Designing a minibinder against shikimate kinase

A lysine stands at the end of a glycine-rich loop in shikimate kinase from Flavobacteriales, the target here. Around it lies a site of arginines, acidic residues and hydrophobic patches, which a 69-residue minibinder meets with two helices. All structures and outcomes described here are computed predictions, not measurements.

Target sequence: MNHKILHLNDRHIFLIGMMGSGKTTIGQLLAKKIMLPFIDTDALIEHSEGLSIQEIFSTKGEEYFRSLEVKCLENILNSKSGQIVACGGGLPIIAGVMEQMKRAGIVVFLASDPELAYNRIQAKSNRPLLGQIESFSQLYNSRFQTYKNANITCVANGTPDEVVLLVLNALTQFEF

Starting binder: MKAEKKEEEAEESFYEKLEQLDEYAKELKKKNGTDKLTKKEIQAILSLLDAFFDKFDAELDKIEEEAKQ

A model of the two together, with the target as the first chain:
Amino acid sequence: MNHKILHLNDRHIFLIGMMGSGKTTIGQLLAKKIMLPFIDTDALIEHSEGLSIQEIFSTKGEEYFRSLEVKCLENILNSKSGQIVACGGGLPIIAGVMEQMKRAGIVVFLASDPELAYNRIQAKSNRPLLGQIESFSQLYNSRFQTYKNANITCVANGTPDEVVLLVLNALTQFEF
Amino acid sequence: MKAEKKEEEAEESFYEKLEQLDEYAKELKKKNGTDKLTKKEIQAILSLLDAFFDKFDAELDKIEEEAKQ
Repeated sequence: MNHKILHLNDRHIFLIGMMGSGKTTIGQLLAKKIMLPFIDTDALIEHSEGLSIQEIFSTKGEEYFRSLEVKCLENILNSKSGQIVACGGGLPIIAGVMEQMKRAGIVVFLASDPELAYNRIQAKSNRPLLGQIESFSQLYNSRFQTYKNANITCVANGTPDEVVLLVLNALTQFEF
Repeated sequence: MKAEKKEEEAEESFYEKLEQLDEYAKELKKKNGTDKLTKKEIQAILSLLDAFFDKFDAELDKIEEEAKQ
């Protein structure tokens, strides 16, 4: 394994991707290996609000939740040292956020097979879940179009340890 | 045995959330007066779905880690 020293110069590492990509698991393992703090933006928002994401949406609405995502990111960007950040799936979609993250660090897209995530949704249901969402494939593609603009894309189809090694290798190569 | 029961409980909770999300989408269509969701509504649903998956996967990871001890 290439063990070149990774020089982040206080830059963050942002993990983005769709459900099933393993952002949190990979982020925790990566953070442990390179000895940086780990942040999950959805978890921080829930802790700060004292409500689940679902409760925030139902009681305060989507625009309020997006404002919390932006505020969460601003607080992370004001940090003095680099962090490993697992980003909620909608955060990179907010106008200007991808560019902000790229200026403050390295954005890693954990690419996963959306069919596997969909199959997990349907595995125990007696009826087609998400049948009420007629534009799901179009909106999935819309998020993909933004995610592919990340600095690095890693295919997340191995074990967590294998994926972490792929991410580490890509980060080392990206830096020169 | 104990890990298998915890996994079943986590799955049950996850699928309950998915059913609630599907019902939420149905209610949005009813409120809109159409059988379609707006782009903004679909983005909200995707964010909720993403959060549900993350919590479910985290719970499974916790159960697996505890079983190794």

Each variant is made from the working design, the best binder so far, and compared with it. Mutations are always in the binder.

True or false: with Ala25Ser and Leu49Tyr, the binder is predicted to bind less well than the starting design? True, and both mutations are dropped. Originally, Ala25 rests against the target's Gln132, and Leu49 sits among its Met19, Ile121 and Leu130. A bulky, polar-tipped tyrosine may fit that hydrophobic patch poorly, but the variant cannot be placed reliably on the target, so there are no new contacts to check and neither mutation can be singled out.

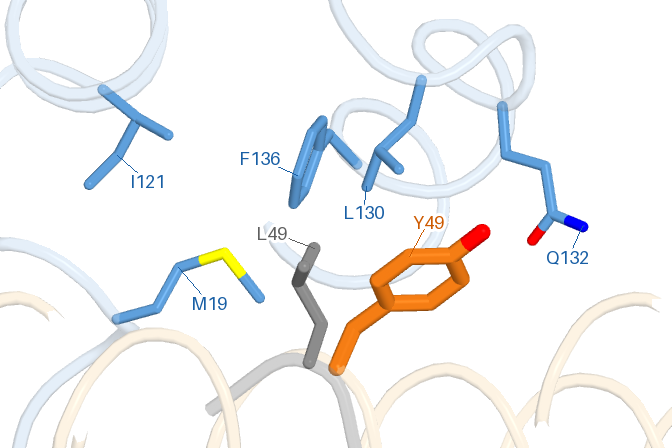
Leu49Tyr, with the old side chain in gray, the new one in orange, and target residues including Met19, Ile121 and Leu130 in blue. Each close-up shows one of several predicted models, with close polar atoms joined by dashes; the text goes by what most predictions agree on, which may be fewer bonds.

Do Ala51His and Phe53Tyr make this a weaker binder? No, a stronger one in the prediction, and both enter the working design. Ala51 hardly reaches the target's Asp42 and Ile53, whereas histidine lies against both and hydrogen-bonds to its Asp42 and Glu46. Tyr53 keeps the ring's contacts with target Met19, Ala117 and Ile121, adds Gly20, and hydrogen-bonds to Arg120. Both mutations supply polar partners for charged residues, so either could account for the gain.

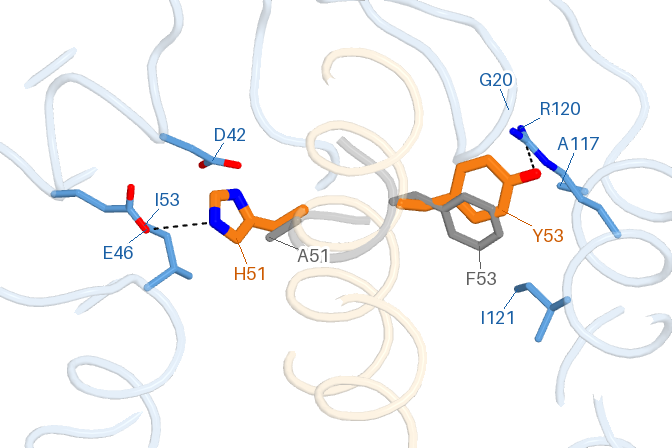
Ala51His and Phe53Tyr, with target residues including Asp42, Glu46 and Arg120.

How does Asp61Tyr affect the bound state? It is predicted to stabilise it, and the mutation is kept. Aspartate touches and hydrogen-bonds to the target's Thr25. Tyrosine gives up that bond but spreads across Thr25, Leu29 and Pro160 of the target. Covering this largely nonpolar surface is probably worth more than the lost bond.

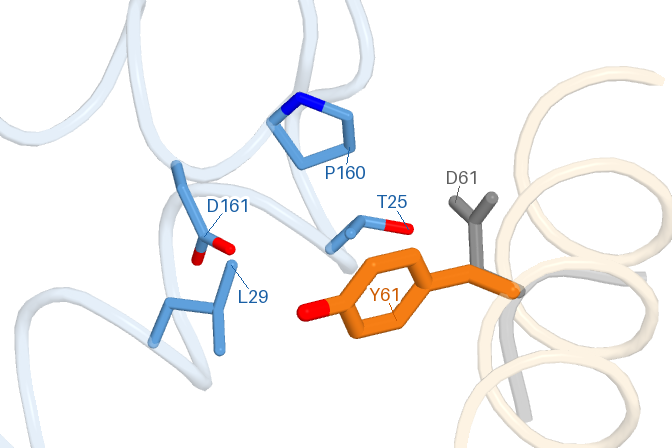
Asp61Tyr beside the target's Thr25, Leu29, Pro160 and Asp161.

Could you tell me whether the variant with Gln20Glu and Gln43Glu binds more tightly or more loosely? Neither; predicted binding is about the same, and the working design stands. Position 20 loses its hydrogen bond to target Gln54. Position 43 loses its bonds to target Arg66 and Arg143, instead touching Leu139 and bringing a negative charge near Glu62. The contacts do not explain why these losses cost so little.

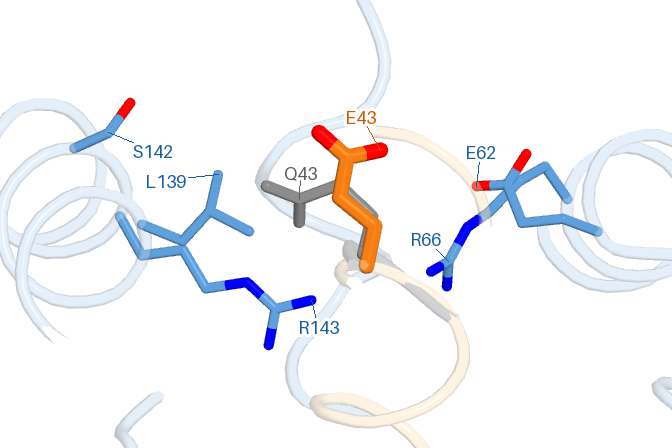
Gln43Glu among target residues including Glu62, Arg66, Leu139 and Arg143.

True or false: with Leu48Tyr and Leu49Val, the binder no longer holds the target as well? True, predicted binding is far weaker, and the pair is discarded. Leu48 lies against the target's Ile53, Gln54 and Phe57, and tyrosine loses the Phe57 contact. Leu49 meets the target's Met19, Leu130 and Phe136, while the shorter valine only grazes that region. Poorer hydrophobic fit is a likely cause, though the share of each mutation is unknown.

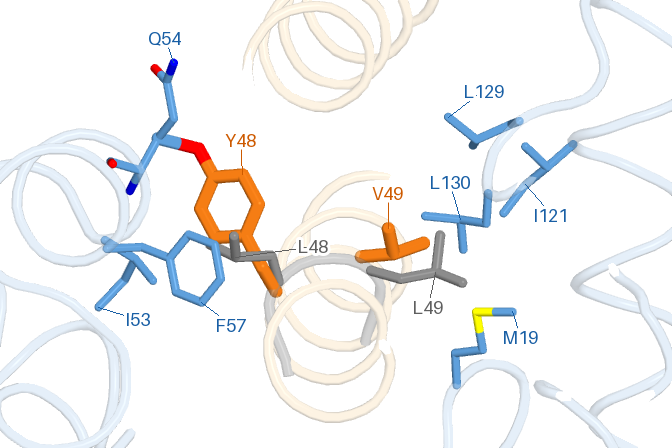
Leu48Tyr and Leu49Val, with target residues including Met19, Ile53, Phe57 and Leu130.

Do Leu37Met and Lys40Met weaken binding? No, computed binding is essentially unchanged, and neither is kept. Leu37, in the binder's loop, only brushes target Gln132, and methionine finds no lasting partner. Met40 stays against target Glu62 but cannot form lysine's salt bridge with Glu63. That bridge may be worth little, as is common when water competes for the charges.

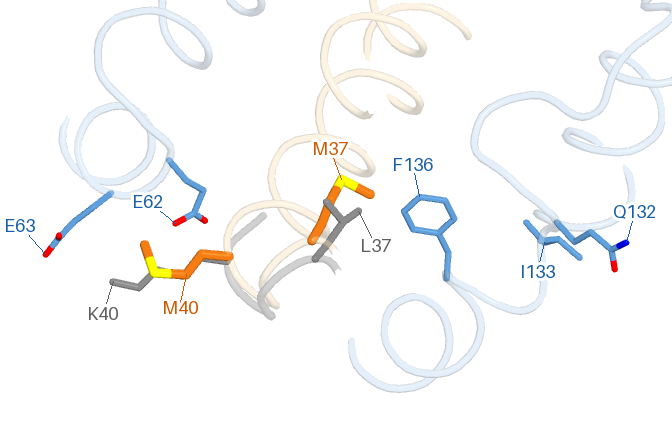
Leu37Met and Lys40Met, with target residues including Glu62, Glu63 and Gln132.

How would you characterise the impact of Lys17Gln and Asp54Glu on the bound state? Its predicted stability is about the same, so the working design stays. Position 17 loses a faint contact with target Gln54. Asp54 hydrogen-bonds to the target's Lys23 backbone and to Thr24, and the longer glutamate bonds to the backbone all the way from Gly20 to Thr24. Such phosphate-binding loops suit negative groups, but the binder's Asp50 also trades a salt bridge with target Arg143 for one with Lys23 and nears the acidic Asp42, so gains and losses may cancel.

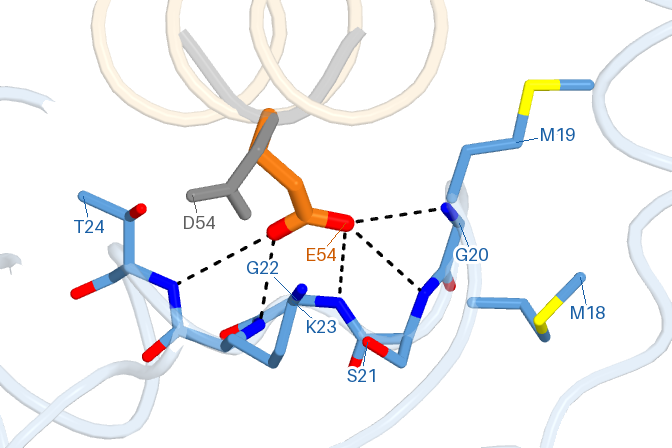
Asp54Glu beside the target stretch from Met18 to Thr24.

Would you say the variant with Lys26Ser and His51Met binds more tightly or more loosely? Far more loosely, by prediction, and it is set aside. Serine loses Lys26's contact with target Gln132. Met51 still lies against target Asp42 and Ile53 but lacks histidine's hydrogen bonds to Asp42 and Glu46. The Lys26 contact also vanishes in the previous two variants without evident cost, which casts suspicion on the histidine's lost bonds, although neither mutation is tested alone.

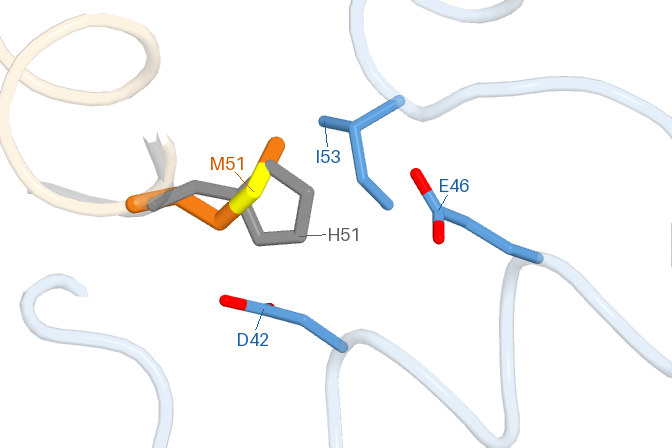
His51Met beside the target's Asp42, Glu46 and Ile53.

True or false: Ala44Ile and Ser47Asp leave the binder less able to bind? False; it is predicted to bind about as well, and the pair is not adopted. Isoleucine touches the same target residues as alanine, Phe57 and Glu62. Asp47 turns serine's hydrogen bonds with target Arg66 and Arg143 into salt bridges and bonds to the Gly90 backbone. That looks favorable, but the binder's Phe14 and Tyr15 lose contacts with target Ile121, perhaps offsetting it.

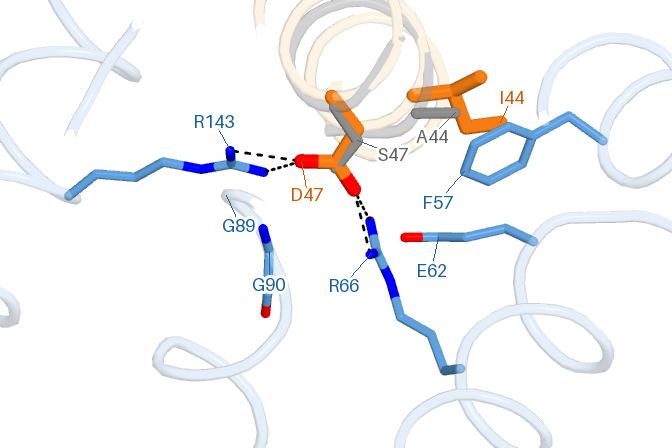
Ala44Ile and Ser47Asp, with target residues including Phe57, Arg66, Gly90 and Arg143.

Does Asp54Glu on its own make a weaker binder? Yes, weaker in the prediction, so aspartate stays. Glutamate bonds to the backbone of target Gly20 and Lys23 but gives up aspartate's hold on Thr24, and the binder's first helix loses contacts with target Ile121 and Gln132. The extra length may shift how the binder sits. The same mutation is neutral alongside Lys17Gln, where it engages more of the loop, but the contacts do not reveal why it settles differently there.

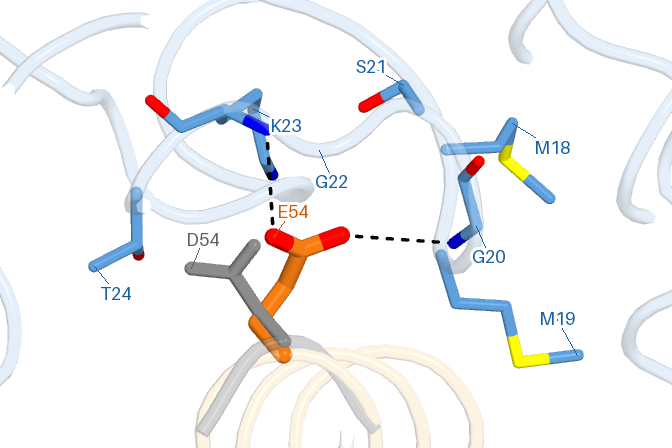
Asp54Glu, with target residues including Gly20, Gly22, Lys23 and Thr24.

What does Leu46Met do to the bound state? It leaves the modelled stability much as it was, and leucine is retained. Leucine touches the target's Met18, Leu139 and Arg143. Methionine keeps these and adds Phe136, while a few contacts elsewhere slip. The position seems to accept either of these similarly sized hydrophobic side chains.

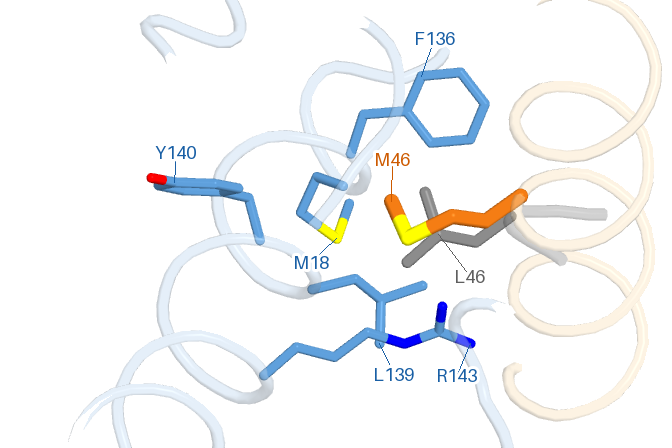
Leu46Met among the target's Met18, Phe136, Leu139, Tyr140 and Arg143.

Could you say whether the Lys17Asn variant binds more tightly or more loosely than the working design? Neither; it is expected to bind about as well, and is not kept. Both lysine and asparagine only skim the target's Gln54, so there is probably little at stake here.

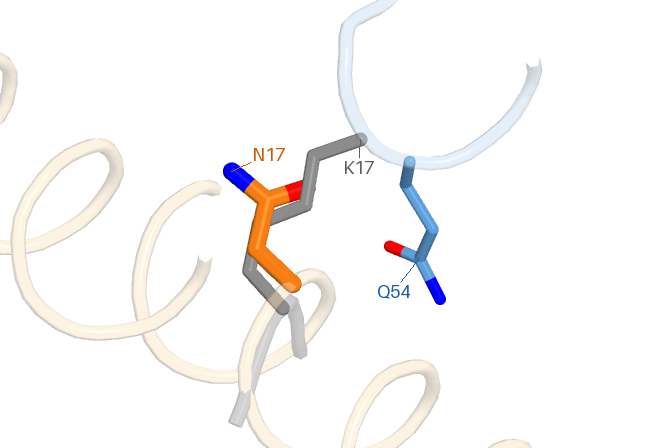
Lys17Asn near the target's Gln54.

True or false: with Ile42Met and Ser47Asp, the binder falls short of the working design? False; it is predicted to bind better, and becomes the new working design. Position 42 shifts its contact from target Leu139 to Phe136, which the binder's Ile45 and Leu46 now touch too. Asp47 again replaces serine's hydrogen bonds with salt bridges to target Arg66 and Arg143 and bonds to the Gly90 backbone, despite the like charge of Glu69 nearby. Since Ser47Asp brings no net gain with Ala44Ile, the benefit may come from Met42, from the combination, or from an aspartate advantage that Ile44 masks.

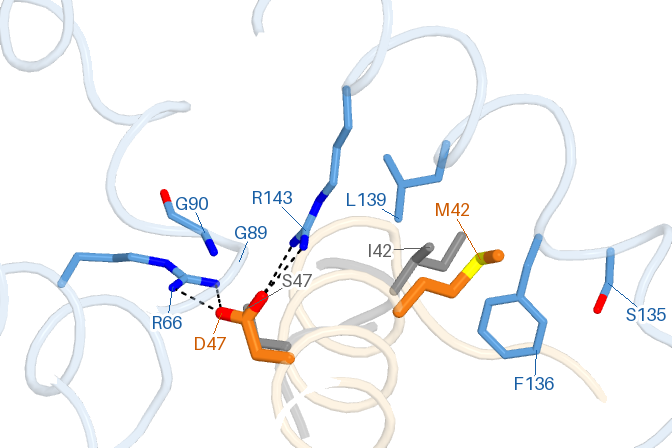
Ile42Met and Ser47Asp, with target residues including Arg66, Gly90, Phe136 and Arg143.

Does Leu48Ile make this binder weaker? No, predicted binding is about level, and leucine stays. Isoleucine keeps the contacts with target Gln54 and Phe57 but loses Ile53. The binder's His51 also loses its bond to target Asp42, while its Asp54 gains a salt bridge with target Lys23, possibly in compensation. Staying on Phe57, which the earlier tyrosine fails to do, may be what makes this swap tolerable.

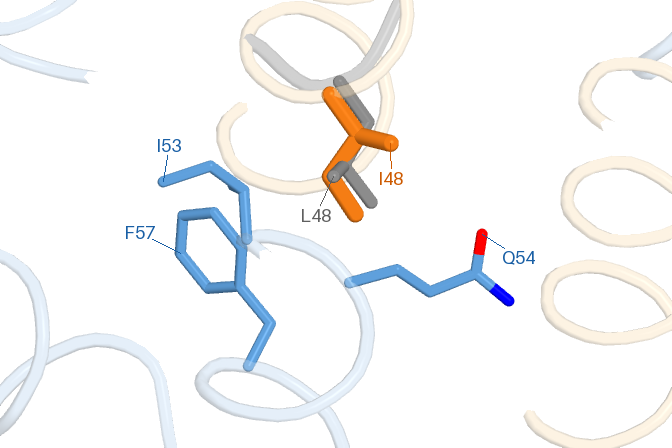
Leu48Ile beside the target's Ile53, Gln54 and Phe57.

How would you describe the effect of Phe52Tyr on the bound state? Its computed stability is essentially unaltered, and the mutation is not carried forward. Phenylalanine scarcely meets the target's Gln54, whereas tyrosine hydrogen-bonds to it. The new bond may simply replace one that each partner would make with water.

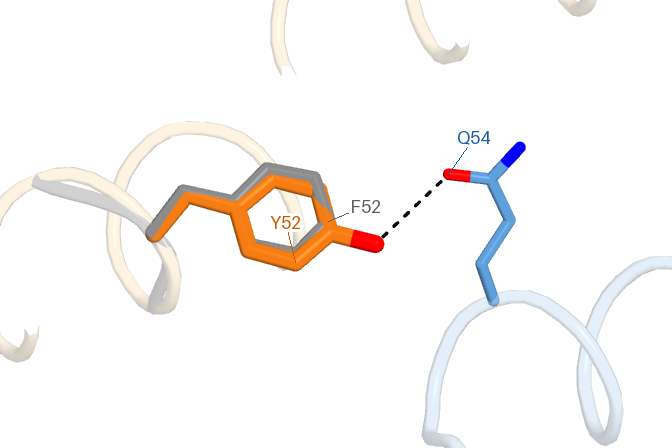
Phe52Tyr near the target's Gln54.

Would you tell me whether Gln43Ser with Ile45Val tightens or loosens binding? Neither; the prediction is about the same, and the working design is unchanged. Serine gives up glutamine's contact with target Leu139 but still hydrogen-bonds to Arg143 and adds Arg66. Valine keeps target Phe136 and loses Leu130, which the binder's Leu49 picks up. These exchanges appear to balance.

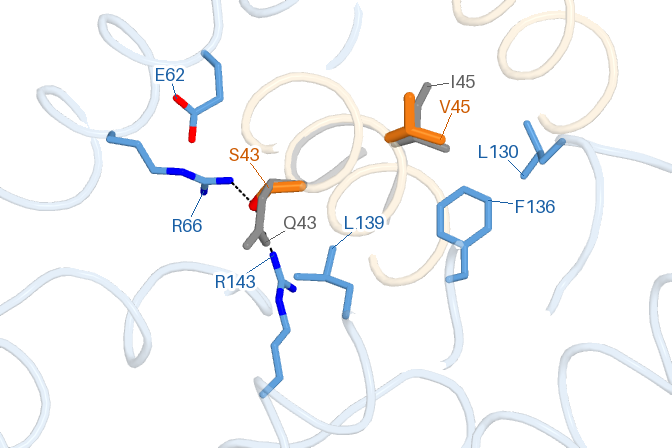
Gln43Ser and Ile45Val, with target residues including Arg66, Leu130, Phe136 and Arg143.

Which design comes out best overall? The one carrying Ile42Met, Ser47Asp, Ala51His, Phe53Tyr and Asp61Tyr. It is predicted to bind far better than the starting binder, and its interface is modelled with confidence.

Final binder: MKAEKKEEEAEESFYEKLEQLDEYAKELKKKNGTDKLTKKEMQAILDLLDHFYDKFDAELYKIEEEAKQ

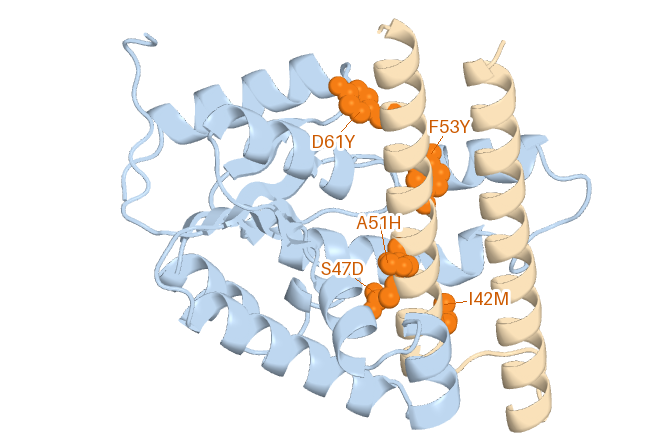
The whole final complex, with the target in pale blue, the binder in pale orange, and side chains that differ from the start as orange spheres.

What, then, does this target want from a binder? The predictions favor an interface carried mainly by the second helix, with polar side chains matched to the site's charges. Binder Asp47 pairs with target Arg66 and Arg143, binder Asp50 with the loop lysine, Lys23, and binder Asp54 with the backbone of target Lys23 and Thr24. A hydrogen-bonding side chain, His51, faces the target's acidic Asp42.

They also favor close hydrophobic fit. On the binder, Met42, Ile45 and Leu46 gather around target Phe136, leucine or isoleucine at 48 meets target Phe57, and Leu49 meets target Met19. Binder Tyr53 combines ring contacts with a bond to target Arg120, and Tyr61, the only gain traced to a single mutation, covers target Thr25, Leu29 and Pro160.

The changes tried at binder positions 17, 20, 37, 40, 43 and 52 bring no net predicted benefit. The predictions argue against lengthening Asp54 and, with the caution that these mutations come in pairs, against tyrosine at 48, tyrosine or valine in place of Leu49, and a nonpolar replacement for His51.